# Mutating a minibinder against a Planctomycetia histidine kinase

The target is a histidine kinase from Planctomycetia, possibly a single domain of it. Its site combines hydrophobic helix and strand surfaces with charged loops.

Target sequence: MNDVSQPAADATNSDTAAAVWFFSGDLLFASRIRSAAERAGVPFALLGRWPDDAPSLPRWIIVDLSTRAGAAAEIRRLASETFPTAQTIAYGPHVQAQRLSQARQAGYDKVLTRGQFDAALPDIFTAADG

Starting 69-residue minibinder: SIEELFRRARELFLELIDQGKLSKEEYFEMFREFKEQFEEYVKEHGLDPEDFREDFEELYEEIIERLRQ

Here is the predicted structure of the unmutated complex.
Amino acid sequence: MNDVSQPAADATNSDTAAAVWFFSGDLLFASRIRSAAERAGVPFALLGRWPDDAPSLPRWIIVDLSTRAGAAAEIRRLASETFPTAQTIAYGPHVQAQRLSQARQAGYDKVLTRGQFDAALPDIFTAADG
Amino acid sequence: SIEELFRRARELFLELIDQGKLSKEEYFEMFREFKEQFEEYVKEHGLDPEDFREDFEELYEEIIERLRQ
Repeated sequence: MNDVSQPAADATNSDTAAAVWFFSGDLLFASRIRSAAERAGVPFALLGRWPDDAPSLPRWIIVDLSTRAGAAAEIRRLASETFPTAQTIAYGPHVQAQRLSQARQAGYDKVLTRGQFDAALPDIFTAADG
Repeated sequence: SIEELFRRARELFLELIDQGKLSKEEYFEMFREFKEQFEEYVKEHGLDPEDFREDFEELYEEIIERLRQ
């Protein structure tokens, strides 16, 4: 039992967060999102599950409700605990209103239909306000 | 191009497999879903999905090889 205090390192990484974390099983759409991130110069990670070791410091955490609805609440909770400054976005088909409502209840910062997310994609990573 | 879209999706899939966080069954389910969605996309663009049959066969074999390691 050597050390009960820790360095104050917890805040500096959130100030430099730049990456996109995308939780989805939809590889085709993931390629489109990676292209948008590349155009903005933003690192991109496609993730199957919450990683044990973070591959990057996320600015955006995006969840595809079509393929990851069952994990969406857990991902939102872990994001709030680990990267509270990251913007959390969930999207899904407009006909799956219950999945969209549940994501709002879980506290995602944005909950979009697939069409709304598609329309936002050209600008989502290039906004200066972030 | 549609060929570039395939290559980009393949790269992402292999990167995901290398993370090792999903089961073999989940990876093959993702392969099947990717194949179905991509073939639909090819047809929607007036092209023949058969032109990608060998590409998907090669991807399947590479998934097997990576999961063996």

Binder helix 1 lies against target L27, L28, L46 and L47. The following loop meets target G48, R49 and D52, and helix 2 runs back over L27 and L28. All structures and binding effects described here are computed, not measured. Each mutant is compared with the parent sequence, the best design up to that point.

## E26N

E26N, in binder helix 2, scores far below the parent sequence. The glutamate forms a salt bridge with target R49, whereas the mutant cannot be placed reliably on the target. Shorter, neutral asparagine probably cannot replace that charge pairing.

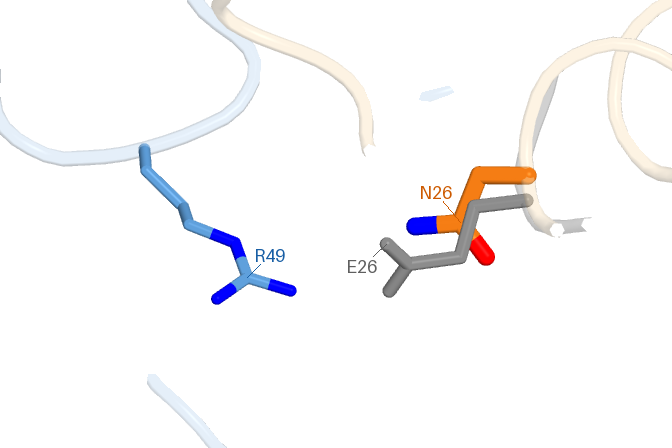
E26N overlaid on the parent pose, with the old side chain gray, the new one orange and target R49 blue. Only one of the repeated predictions is pictured each time, with dashes for its possible hydrogen bonds; a bond that most other predictions lack is treated as absent in the text.

## F13R

F13R, in helix 1, underperforms severely in silico. The phenylalanine rests against target L27, and with arginine no dependable complex emerges. A charged group is likely a poor partner for this hydrophobic surface.

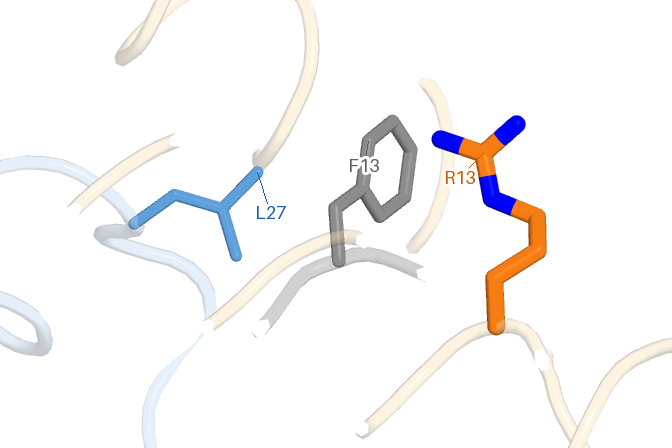
F13R overlaid on the parent pose beside target L27.

## E26L

The predicted effect of E26L is strongly negative. Leucine cannot form glutamate's salt bridge with target R49, and the mutant's placement is uncertain. Hydrophobic bulk appears no better a substitute than a neutral amide.

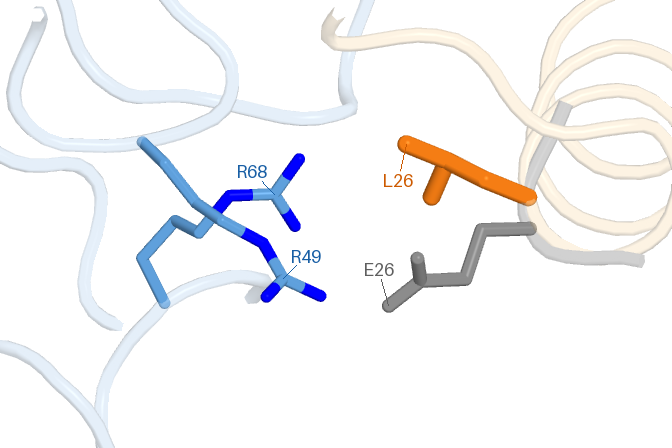
E26L overlaid on the parent pose near target R49 and R68.

## Q37D

Q37D, in helix 2, outperforms the parent sequence in silico and is retained. Glutamine only grazes target D26 and L28, while aspartate sits near the like charge of D26. That normally unfavorable pairing does not explain the gain, although a new contact between binder Q19 and target L47 may contribute.

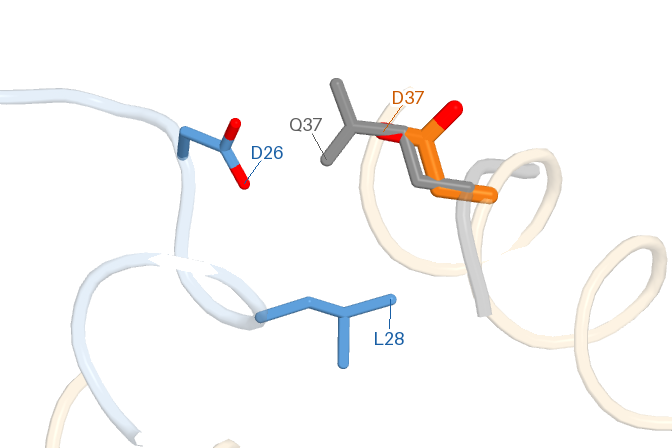
Q37D with target D26 and L28.

## E33R

E33R scores above the parent sequence and is carried forward. The helix 2 glutamate has no persistent target contact, but arginine forms a salt bridge with target D26 and touches T67. The benefit could come from these contacts or simply from removing a negative charge near D26.

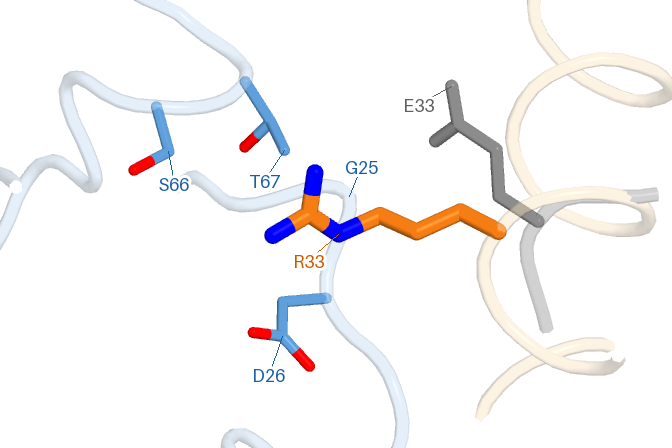
E33R with target G25, D26, S66 and T67.

## L16H

For L16H, in helix 1, the predicted effect is negative. Histidine keeps leucine's contacts with target L46 and L47 and adds a hydrogen bond to the G48 backbone, while binder E15 gains a salt bridge with target R34. Burying a polar ring may cost more than these bonds repay.

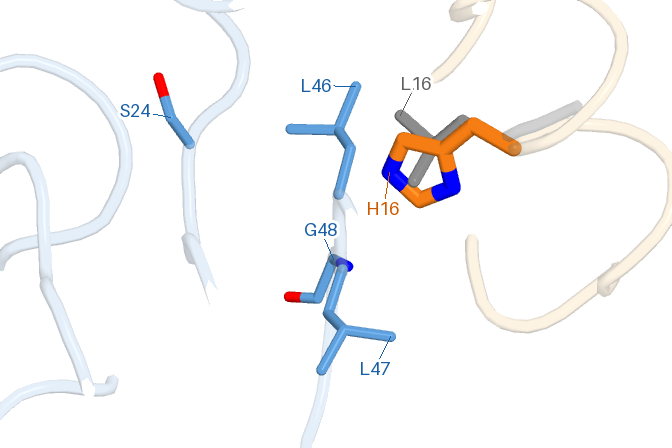
L16H with target S24, L46, L47 and G48.

## R8A and M30I

Together, R8A and M30I outperform the parent sequence in silico, and both are kept. In helix 1, alanine gives up arginine's hydrogen bond to target S35 and salt bridge with E38, only brushing S31 and R34. In helix 2, isoleucine preserves methionine's contacts with target G25 and L27, and binder E26 gains a salt bridge with target R68. The more rigid isoleucine may fit better, but neither mutation can be credited alone.

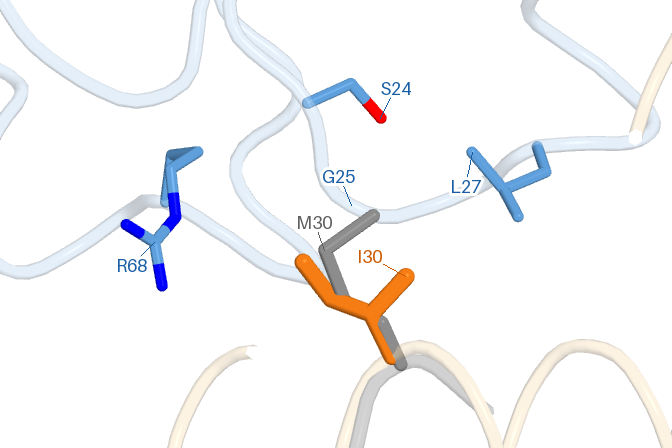
M30I with target S24, G25, L27 and R68.

## E26R

E26R scores far below the parent sequence. The glutamate now pairs with both target R49 and R68, and reversing its charge leaves no trustworthy model of the complex. Repulsion among the three arginines is a plausible cause.

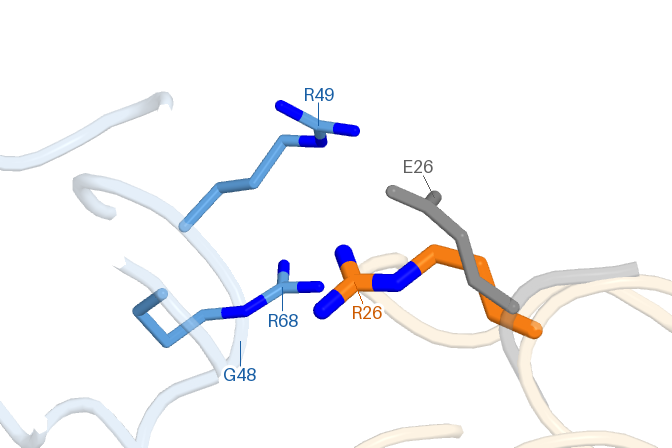
E26R overlaid on the parent pose near target G48, R49 and R68.

## K21L

K21L, in the binder loop, scores about level with the parent sequence and is not adopted. Leucine keeps the packing and backbone hydrogen bond with target R49 but trades the D52 salt bridge for contact with P51. Binder L22 loses its contact with target R49, and binder E26 loses both salt bridges. That these losses cost so little suggests the bridges alone do not explain the sensitivity of position 26.

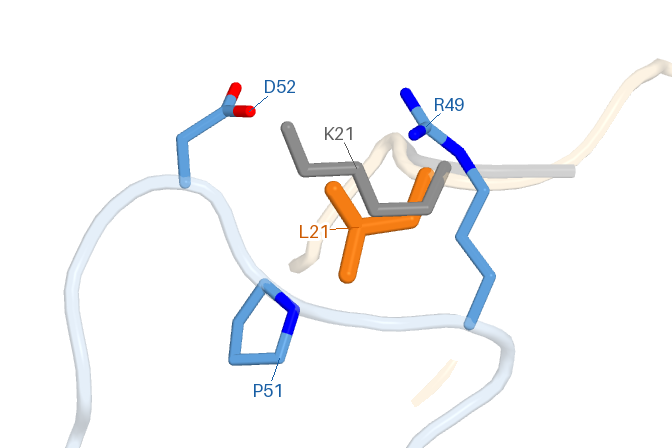
K21L with target R49, P51 and D52.

## R33E and D37M

The double mutant R33E, D37M underperforms by a wide margin in silico. Glutamate loses arginine's contacts with target D26 and T67. Methionine only skims target D26 and L28, whereas aspartate lies against L28, and binder L22 loses contact with target R49. Restoring a negative charge near D26 probably hurts, though each mutation's share is unresolved.

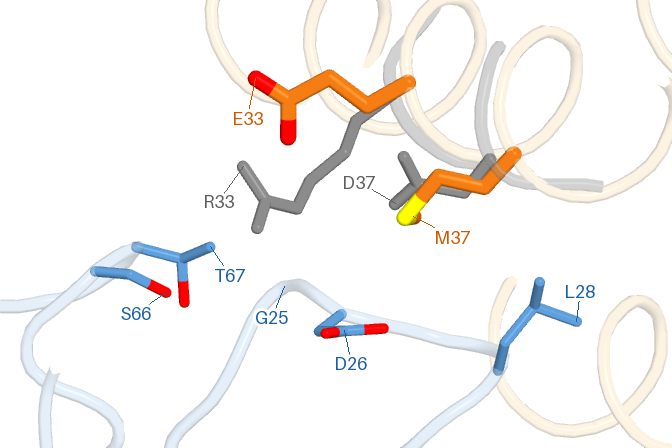
R33E and D37M with target G25, D26, L28, S66 and T67.

## K21L and R33N

Combining K21L with R33N has a roughly neutral predicted effect, so the parent sequence stands. Leucine touches target R49 and P51 but lacks the parent's backbone hydrogen bond to R49 and salt bridge with D52. Asparagine gives up arginine's contacts with target D26 and T67. Since K21L alone is also about neutral, avoiding glutamate at position 33 may matter more than making a salt bridge there.

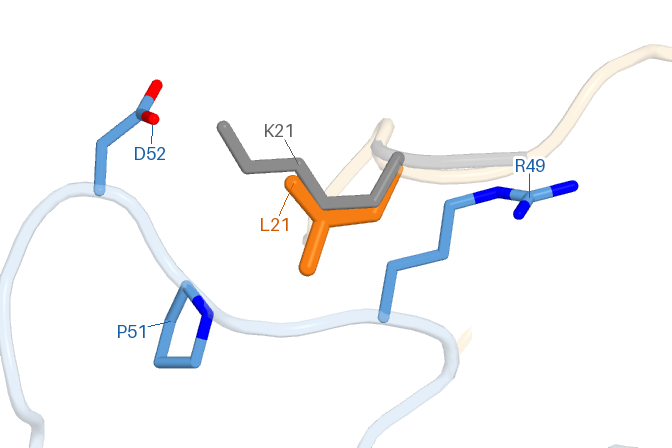
K21L in the double mutant, with target R49, P51 and D52.

## I30L

I30L scores below the parent sequence. Isoleucine reaches target G25 and L27, but leucine reaches only G25. Binder K21 also loses its backbone hydrogen bond to target R49, and binder E26 its bridge to target R68. Because leucine and isoleucine are isomers, shape is the likely cause.

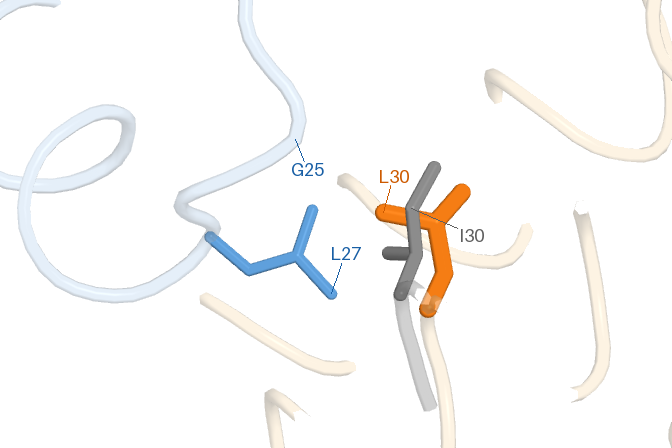
I30L with target G25 and L27.

## L16E

L16E has a strongly negative predicted effect. Glutamate exchanges packing against target L46 and L47 for a hydrogen bond to the G48 backbone. Binder Q19 also loses its contact with target L47 and its hydrogen bonds to the L46 and G48 backbones. As with histidine, polarity seems ill suited to this patch, and a full charge more so.

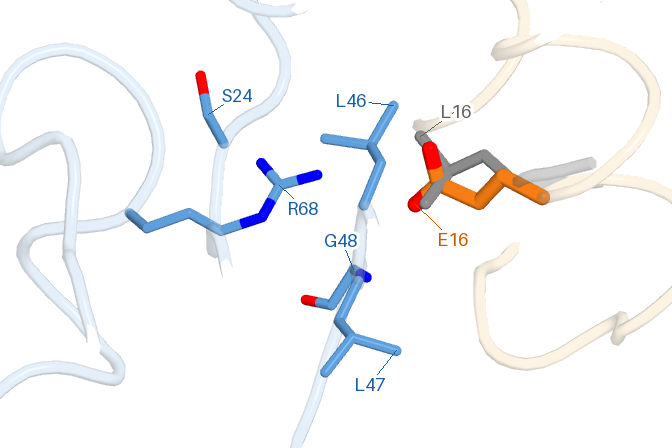
L16E with target S24, L46, L47, G48 and R68.

## E26I

In silico, E26I greatly underperforms the parent sequence. Isoleucine cannot form glutamate's salt bridges with target R49 and R68, and no reliable binding arrangement is predicted. This again suggests that the basic patch favors an acidic partner.

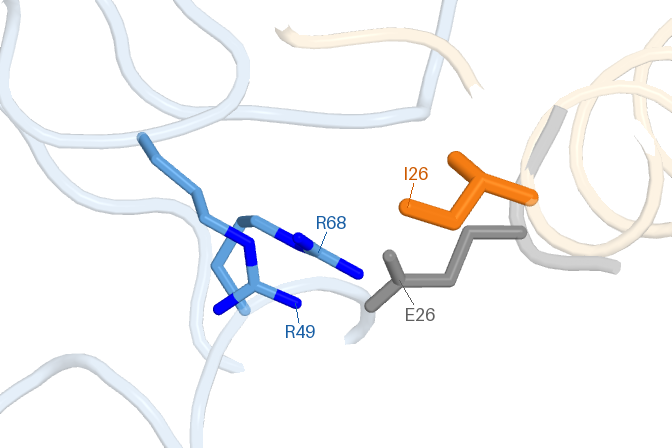
E26I overlaid on the parent pose near target R49 and R68.

## L12E

The helix 1 mutant L12E scores below the parent sequence. Leucine nestles among target A30, S31, R34 and L46. Glutamate keeps only the L46 packing, although both it and binder E15 form salt bridges with target R34. The new charge pairs apparently do not make up for the lost hydrophobic fit.

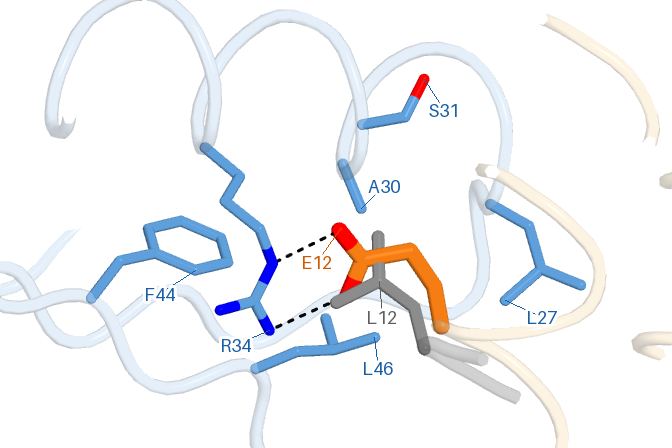
L12E with target A30, S31, R34 and L46.

## L12I and L22R

With L12I and L22R together, the predicted effect is strongly negative. Isoleucine retains target A30, S31 and R34 but loses L46. In the loop, arginine gives up leucine's packing against target G48 and R49 and approaches the like charge of R68. Binder L16 and Q19 lose contact with target L47, and Q19 its hydrogen bond to L46, although binder E15 gains a bridge to target R34. Poorer packing and repulsion may both contribute, but neither mutation is tested alone.

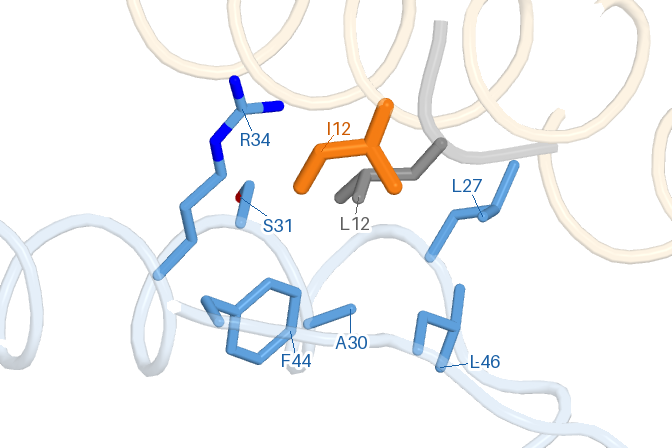
L12I with target A30, S31, R34 and L46.

## The final design and what the target favors

The best design carries R8A, M30I, E33R and Q37D. It scores far above the starting sequence, and its interface is predicted with confidence.

Final sequence: SIEELFRAARELFLELIDQGKLSKEEYFEIFRRFKEDFEEYVKEHGLDPEDFREDFEELYEEIIERLRQ

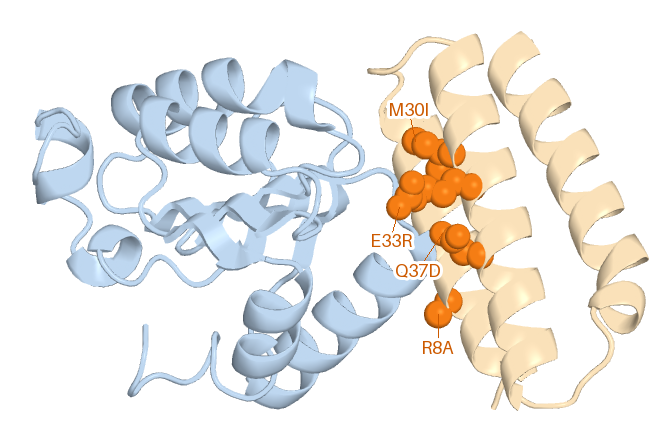
The final complex, with the target pale blue, the binder pale orange and the mutated side chains as orange spheres.

The predictions favor a hydrophobic center. Binder L12 and L16 cover the target surface around A30, L46 and L47, while F13 and I30 meet target L27. Binder L5, A9, F34 and F38 complete the packing over target L27 and L28, and Q19 hydrogen-bonds to the target backbone, though these five positions are untested. At the edge, the favored design places glutamate at binder position 26, facing target R49 and R68, with binder L22 nearby.

Binder position 33 accepts arginine or apparently asparagine, and position 21 lysine or leucine. Aspartate is preferred to glutamine at 37 for unclear reasons, and alanine at 8 is supported only alongside I30. The predictions argue against polar or charged replacements at 12, 13 and 16, leucine at 30, glutamate at 33, possibly arginine at 22, and every tested replacement of E26.